Researcher: The target is a helix-turn-helix transcriptional regulator from Comamonadaceae: MQLNRTKPEAPVYIQGPRLRQRWGISNSTFYEKLKAGVIPAPEYPFGPSKPYWRMEAIERFEDASKVGA

The starting antibody Fv, numbered sequentially along each chain, is: VH: EVQLVESGGGLVQPGGSLRLSCAASGFTFSSYRMNWVRQAPGKGLEWVGEIRYRTSFGTTHYAESVKGRFTISRDDSKNSLYLQMNSLKTEDTAVYYCARERNIVSSSSDSEGGFDPWGQGTTVTVSS VL: DIVMTQTPLSLSVTPGQPASISCKSSQSVENFLGKILLNWVLQKPGQSPQRLIYEASNRASGVPDRFSGSGSGTDFTLKISRVEAEDVGVYYCMQVLGPTTFGQGTKLEIK

Folding the sequences together gives this model.
């Protein structure tokens, strides 16, 4: 059974600008890699116009790609 | 000071079992991927396997030569890495090292990589 | 698995002379950030391996500047500009993009 996480316990998300800053890559490089399926797909928890990434998914991707720590 | 210390090596007969330990100190053990690497007498380095951390917690990968016989585990509360070796063969005779895997950070200010540190190694001899 | 091939497998070098070791990977070892996950490790006689070079070209802390790494794609080189007696040992290239694999090792001796 999964517990419902609401405020202040909502899932931790990161938006595109901060994720690009985290990885030190340009906007064009980021979206090129997203389009190519290299970067994990975003979610839209707050409507279709604003993509978000779960930090858990980002951290799993970074671990598999030998990035982070 | 960052250190890794292996223990548990010894002499064992083919078909036997042995458990190696790797004690970590001087760093946040739970934040790092850990590896086992072995070296047969007079031979080069051979990767044995890895164990991940965080959201990939407990995920392990093994070299084909040991898959199904060896199991890597970790206890973050004890800063310890383990290698359970079953169905041992004479070909498993080697010095076994544990190594911390450094990750590459996306920030340019403190990016590093590779295995650092390595432990001193513990010797496993499989002989009848 | 990514196969790492080193040449030569042994070197005998007069002190003060340069040495060069080649490492070729069977495929690219770059991650999605363009970081080259190629490392060089030195194992001195009777000692544990120690990190020498990371990301193809960066010297680990305490490594003398006579050591340099270079390369891209699948071809990598470790150079020692002036070999010293303390440089004896076995040099391994290794990649960590996939399951970790090592080259065969290059034994460096003084002659």
């Amino acid at each position: 059974m999964q517990l419902n996480r609401t405020k202040p316990e909502a899932p931790v998300y990161i938006q595109g600008p901060r994720l690009r800053q985290r990885w030190g890559i340009s906007n064009s490089t980021f979206y090129e890699k997203l389009k190519a399926g290299v970067i994990p797909a975003p979610e839209y928890p707050f409507g279709p116009s604003k993509p978000y990434w779960r930090m858990e998914a980002i951290e799993r991707f970074e671990d598999a790609s030998k990035v982070g720590a | 000071e960052v250190q890794l210390v292996e223990s548990g090596g010894g002499l064992v007969q083919p078909g036997g079992s042995l458990r190696l330990s790797c004690a970590a100190s001087g760093f946040t053990f739970s934040s790092y991927r850990m590896n086992w690497v072995r070296q047969a007498p007079g031979k080069g380095l051979e990767w044995v396997g890895e164990i991940r951390y965080r959201t990939s917690f407990g995920t392990t990968h093994y070299a084909e030569s040991v898959k199904g016989r060896f199991t890597i585990s970790r206890d973050d509360s004890k800063n310890s890495l383990y290698l359970q070796m079953n169905s041992l063969k004479t070909e498993d005779t080697a010095v076994y090292y544990c190594a911390r895997e450094r990750n590459i950070v996306s920030s340019s200010s403190d990016s590093e990589g590779g295995f650092d540190p390595w432990g001193q190694g513990t010797t496993v001899t499989v002989s009848s | 698995d990514i196969v790492m091939t080193q040449t030569p497998l042994s070197l005998s070098v007069t002190p003060g002379q340069p040495a060069s070791i080649s490492c070729k990977s069977s495929q690219s070892v770059e991650n999605f950030l363009g970081k080259i996950l190629l490392n060089w490790v030195l194992q001195k006689p009777g000692q544990s391996p120690q990190r020498l070079i990371y990301e193809a070209s960066n010297r680990a802390s305490g490594v003398p500047d006579r050591f340099s790494g270079s390369g891209s794609g699948t071809d990598f080189t470790l150079k020692i500009s002036r070999v010293e007696a303390e440089d004896v040992g076995v040099y391994y290239c290794m990649q960590v993009l996939g399951p970790t694999t090592f080259g065969q090792g290059t034994k460096l001796e003084i002659k």

Modeller: All structures and binding changes here are computed predictions, not laboratory measurements.

Researcher: Light Leu37 rests against target Lys66, while light Gly98 has no steady contact. Could light L37K and G98R give a tighter hold?

Modeller: No, the predicted hold is looser. No reliable pose emerges, so contacts cannot explain it, though added positive charge may repel target Lys66. The starting design remains the current lead.

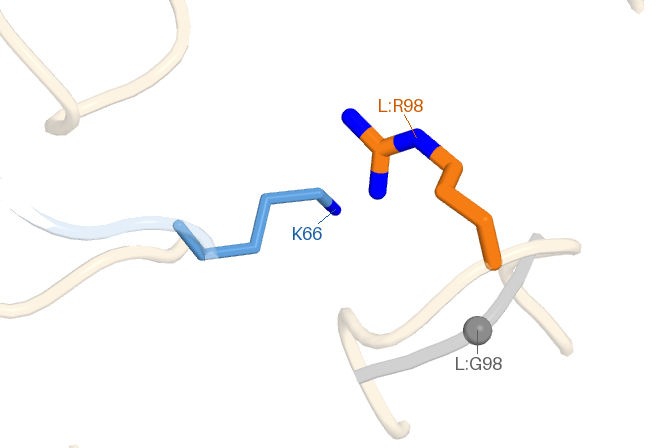
Light G98R overlaid on the earlier pose by target Lys66, with the old side chain gray, the new orange and the target blue. Each close-up shows one of several predicted models, with close polar atoms joined by dashes; the text counts only contacts that most of the models share.

Researcher: Heavy Ser56 hydrogen-bonds to target Asp63, and the light Val96 backbone to target Lys66. Do heavy S56V and light V96I hurt or help?

Modeller: Neither, in the prediction, so neither is kept. Valine loses the hydroxyl's bond and only grazes target Arg60 and Asp63. Isoleucine retains the backbone bond, which needs no particular side chain.

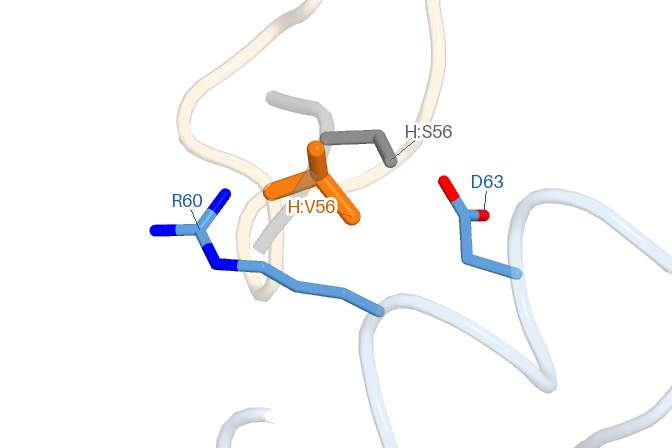
Heavy S56V with target Arg60 and Asp63.

Researcher: Heavy Arg33 forms a salt bridge and hydrogen bond with target Asp63 and lies against target Lys66. Heavy Val105 touches target Gly68. How do heavy R33Q and V105F affect affinity?

Modeller: Predicted affinity decreases, and both are dropped. With no dependable pose, lost charge pairing and crowding by phenylalanine are only guesses.

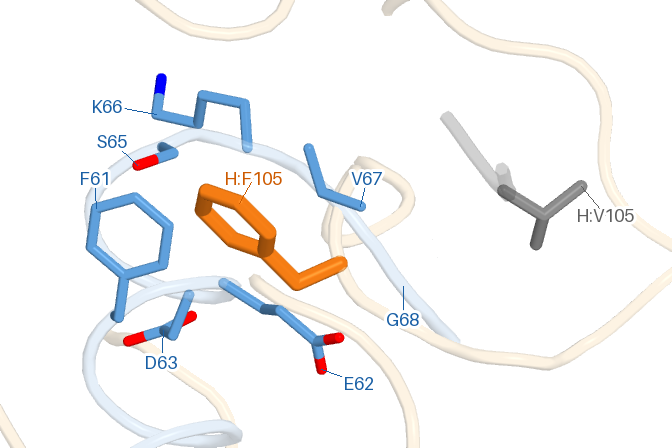
Heavy V105F overlaid on the earlier pose, with target Lys66, Val67 and Gly68.

Researcher: Light Phe32 contacts target Trp23, Val38, Phe61, Ser65 and Val67, and its backbone bonds to target Lys33. Does light F32M, with heavy R33N at that same arginine, improve or worsen binding?

Modeller: Neither; predicted binding is similar, and the current lead stays. Methionine loses target Trp23 and Val67, and asparagine makes no lasting contact. The pose shifts, with heavy Arg52 reaching target Lys66 and the Asp63 backbone, which may compensate.

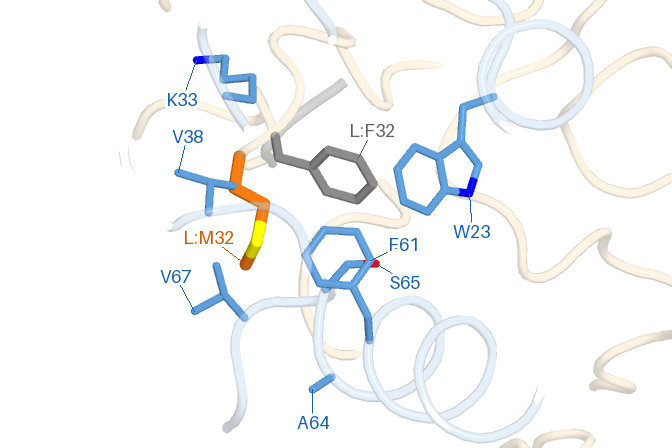
Light F32M with target Trp23, Val38 and Phe61.

Researcher: In CDR-H3, heavy Asn103 touches target Gly68 and Ala69, and heavy Ile104 bonds backbone to backbone with target Lys66 and Gly68. Could heavy N103D and I104V tighten the hold?

Modeller: Yes, the modelled hold is tighter, and both enter the current lead. Aspartate lies along target Lys66, Val67 and Gly68, while valine keeps the backbone bonds and adds target Val67. A closer fit to this tail may outweigh the aspartate's proximity to the likewise negative target Asp63.

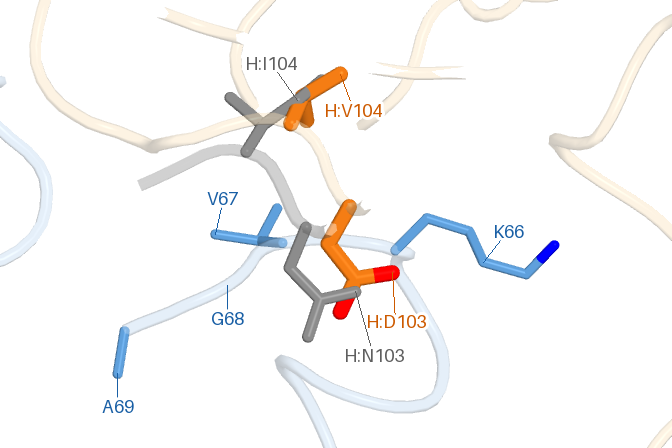
Heavy N103D and I104V with target Lys66 through Ala69.

Researcher: Heavy Glu50 brushes target Lys66, and heavy Arg52 leans on target Asp63. Do heavy E50Q and R52F hurt or help?

Modeller: They are predicted to hurt badly and are discarded. No trustworthy pose shows why, but both remove charges complementary to those target residues.

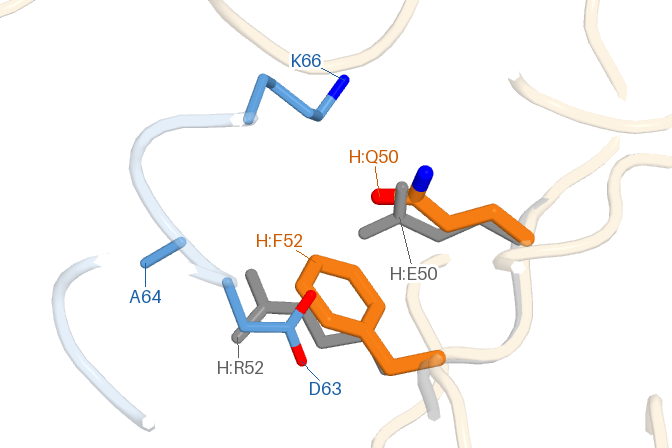
Heavy E50Q and R52F overlaid on the earlier pose, with target Asp63, Ala64 and Lys66.

Researcher: Heavy Arg33 still pairs with target Asp63, and heavy Thr55 skims target Glu59 and Arg60. What do heavy R33D and T55R do to affinity?

Modeller: Computed affinity falls, so the current lead stands. Aspartate has no stable contact, the new arginine only grazes target Glu59, and heavy Val104 loses its bond to target Lys66. Since the asparagine variant tolerates losing heavy Arg33, an acid facing target Asp63 may be the trouble, though neither edit is isolated.

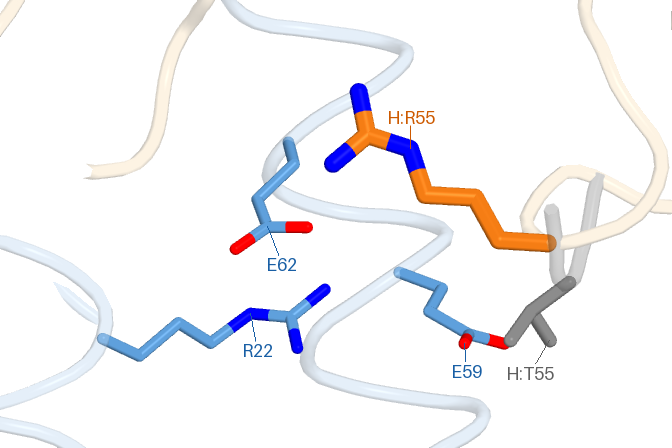
Heavy T55R with target Arg22, Glu59 and Glu62, the old binder overlaid on the new pose.

Researcher: Heavy Tyr53 scarcely reaches target Asp63. Heavy Ser106 bonds to the target Arg22 backbone and touches target Trp23. Do heavy Y53K and S106Y improve or worsen binding?

Modeller: They improve predicted binding, and both carry forward. Lysine settles against target Asp63. Tyrosine hydrogen-bonds to target Arg22, pairs backbones with target Gly68, and also contacts target Trp23, Glu62, Val67 and Ala69. Its broad ring plausibly bridges helix and tail, while lysine suits its acidic neighbour.

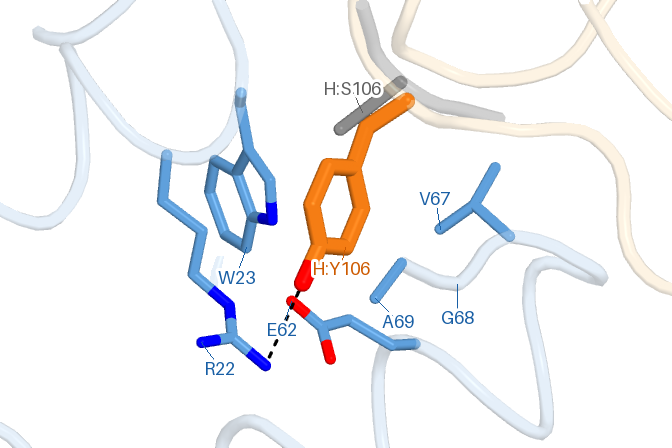
Heavy S106Y with target Arg22, Trp23, Glu62 and Val67 through Ala69.

Researcher: With heavy Lys53 against target Asp63 and the light Val96 backbone bonded to target Lys66, could heavy K53P and light V96I tighten the hold?

Modeller: No, the expected hold is far looser, and both are dropped. Isoleucine keeps its bond, but proline loses contact, and light Asn31 and Leu37 release target Ser65 and Lys66 respectively. Light V96I also occurs in a neutral variant, so I suspect proline distorts CDR-H2, though that is unproven.

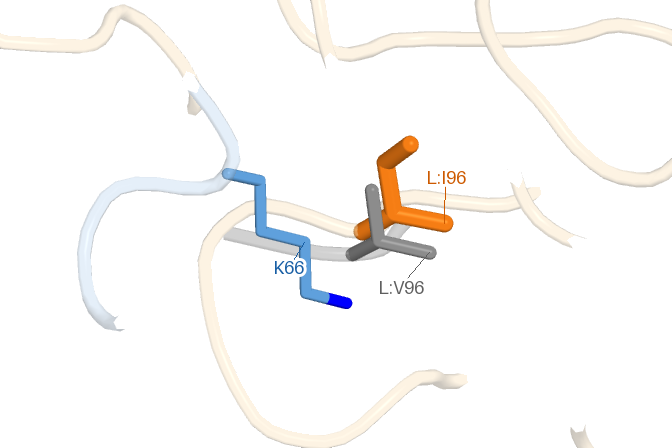
Light V96I with target Lys66.

Researcher: Heavy Ser56 and light Val96 still bond to target Asp63 and Lys66 respectively. Does heavy S56L with light V96I hurt or help?

Modeller: The pair hurts predicted binding and is set aside. Isoleucine again keeps its bond, while leucine touches target Asp63 without one. Heavy Lys53 loses target Asp63, and heavy Phe57 loses target Arg60. The earlier heavy S56V variant tolerates losing the hydroxyl, so leucine's extra length may be unsettling the loop.

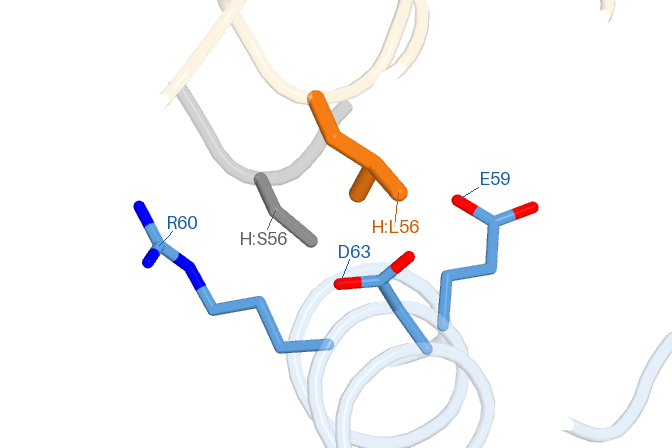
Heavy S56L with target Glu59, Arg60 and Asp63.

Researcher: Heavy Tyr106 spans target Arg22, Trp23 and the tail, whereas heavy Ser107 has no steady partner. Evaluate heavy Y106E and S107F for affinity.

Modeller: Predicted affinity drops sharply, so neither stays. Glutamate merely brushes target Trp23. Phenylalanine reaches target Arg22, Trp23 and Val67, but apparently cannot replace the tyrosine's fit and hydrogen bonds.

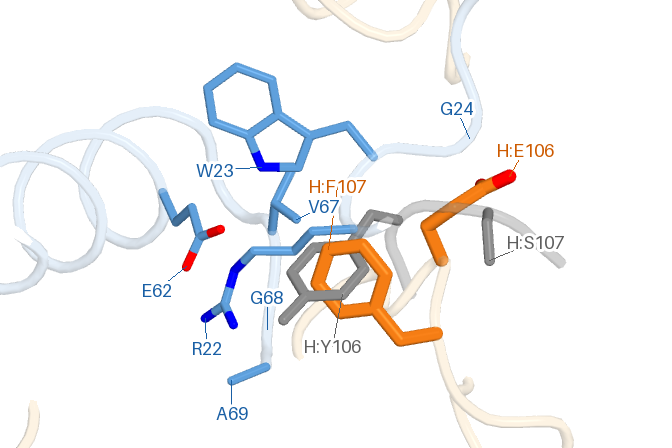
Heavy Y106E and S107F with target Arg22, Trp23 and Val67.

Researcher: Do heavy Y106V, at that same tyrosine, and heavy E50D, at the glutamate grazing target Lys66, improve or worsen binding?

Modeller: They worsen modelled binding, leaving the current lead unchanged. The shorter aspartate has no steady contact. Valine keeps target Trp23 and the backbone bond to target Gly68 but loses the rest, probably because it is too small to span this surface.

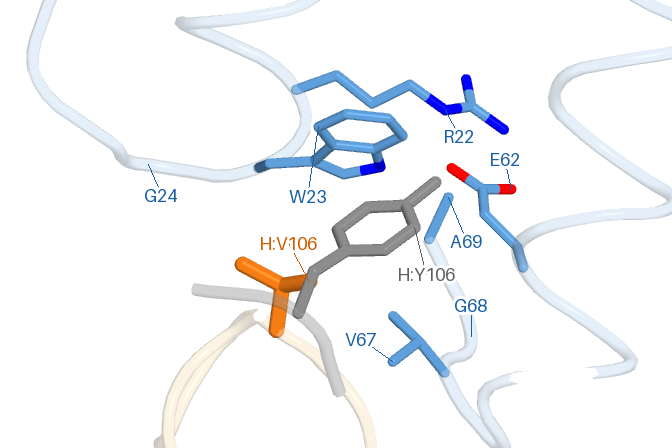
Heavy Y106V with target Arg22, Trp23 and Gly68.

Researcher: Heavy Ser107 remains unengaged, and light Val96 has its backbone bond to target Lys66. Could heavy S107D and light V96M tighten the hold?

Modeller: No, the predicted hold stays similar, and neither is adopted. Aspartate finds no partner, and methionine only skims target Lys66. Heavy Glu50 gains a salt bridge to that lysine, perhaps offsetting the lost bond.

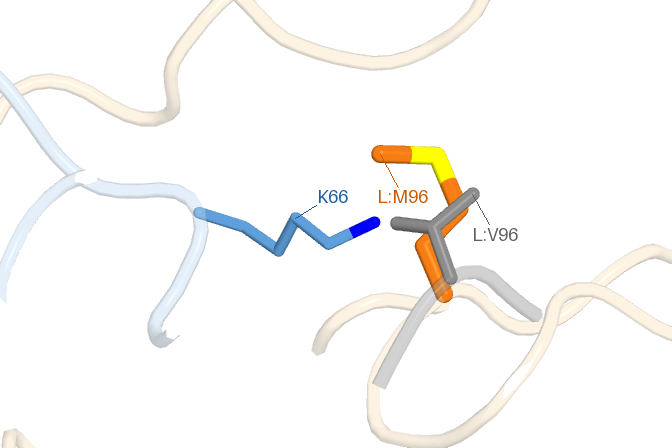
Light V96M with target Lys66.

Researcher: In CDR-L1, light Asn31 bonds to the target Ser65 backbone, and light Leu33 contacts target Trp23 and Val67. Do light N31Y and L33I hurt or help?

Modeller: They are predicted to hurt and are not kept. Tyrosine bonds to the target Glu62 backbone and meets target Ser65 and Lys66, while isoleucine loses target Val67. The pose shifts, costing heavy Arg33 its bond to the target Asp63 backbone. Accommodating the new shapes may disturb the heavy chain's fit.

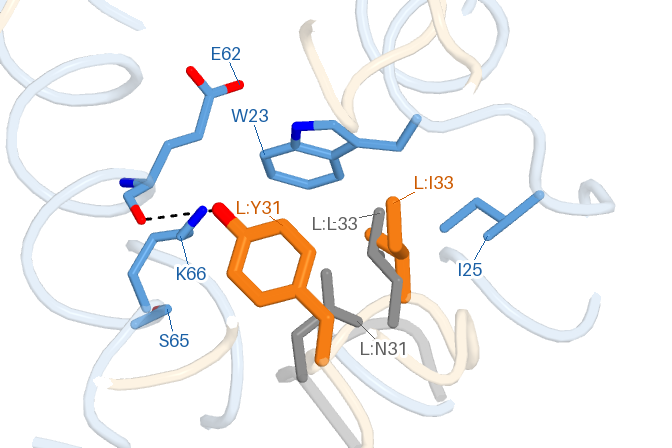
Light N31Y and L33I with target Trp23, Glu62 and Ser65, the old binder overlaid on the new pose.

Researcher: Neither heavy Gly113 nor light Gly34 touches the target steadily. How do heavy G113P and light G34D affect affinity?

Modeller: Predicted affinity increases, and both join the current lead. Aspartate forms a salt bridge with target Lys33, light Phe32 gains target Ile39 and Val67, and heavy Arg52 gains a salt bridge to target Asp63. Proline makes no steady contact but might stiffen CDR-H3, so the new charge pair cannot take sole credit.

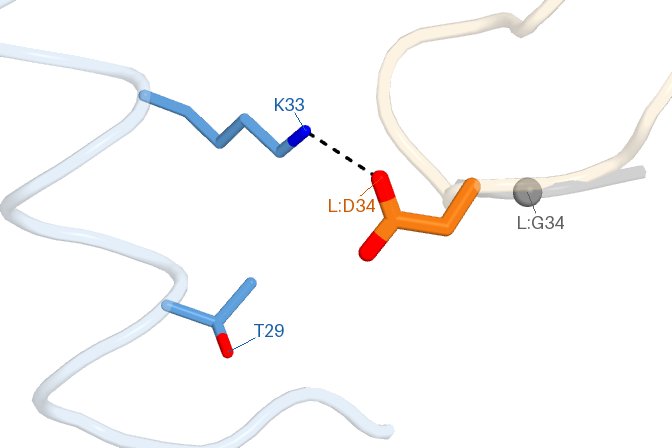
Light G34D with target Thr29 and Lys33.

Researcher: Which design is best overall?

Modeller: The current lead, predicted to bind far better than the start, carries heavy Y53K, N103D, I104V, S106Y and G113P with light G34D: VH: EVQLVESGGGLVQPGGSLRLSCAASGFTFSSYRMNWVRQAPGKGLEWVGEIRKRTSFGTTHYAESVKGRFTISRDDSKNSLYLQMNSLKTEDTAVYYCARERDVVYSSSDSEPGFDPWGQGTTVTVSS VL: DIVMTQTPLSLSVTPGQPASISCKSSQSVENFLDKILLNWVLQKPGQSPQRLIYEASNRASGVPDRFSGSGSGTDFTLKISRVEAEDVGVYYCMQVLGPTTFGQGTKLEIK

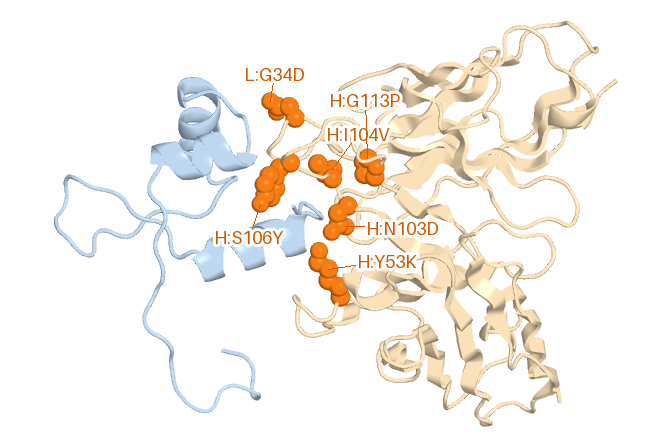
The final complex, with the target pale blue, the binder pale orange and side chains that differ from the start as orange spheres.

Researcher: What does this target want from a binder?

Modeller: The predictions favor complementary charges: heavy Arg33 and Arg52 at target Asp63, heavy Glu101 at target Lys66, and light Asp34 at target Lys33. They favor backbone bonds to the target's tail from heavy Val104 and Tyr106, and aromatic or nonpolar cover for target Trp23 and Val67 from heavy Tyr106, light Phe32 and light Leu33.

They disfavor shrinking or acidifying heavy Tyr106, neutralizing heavy Glu50 and Arg52 together, and adding like charges near target Asp63 or Lys66. Proline at heavy 53 and bulky residues at heavy 56 or light 31 also look risky. Because the edits come in pairs, each single-position preference remains an inference.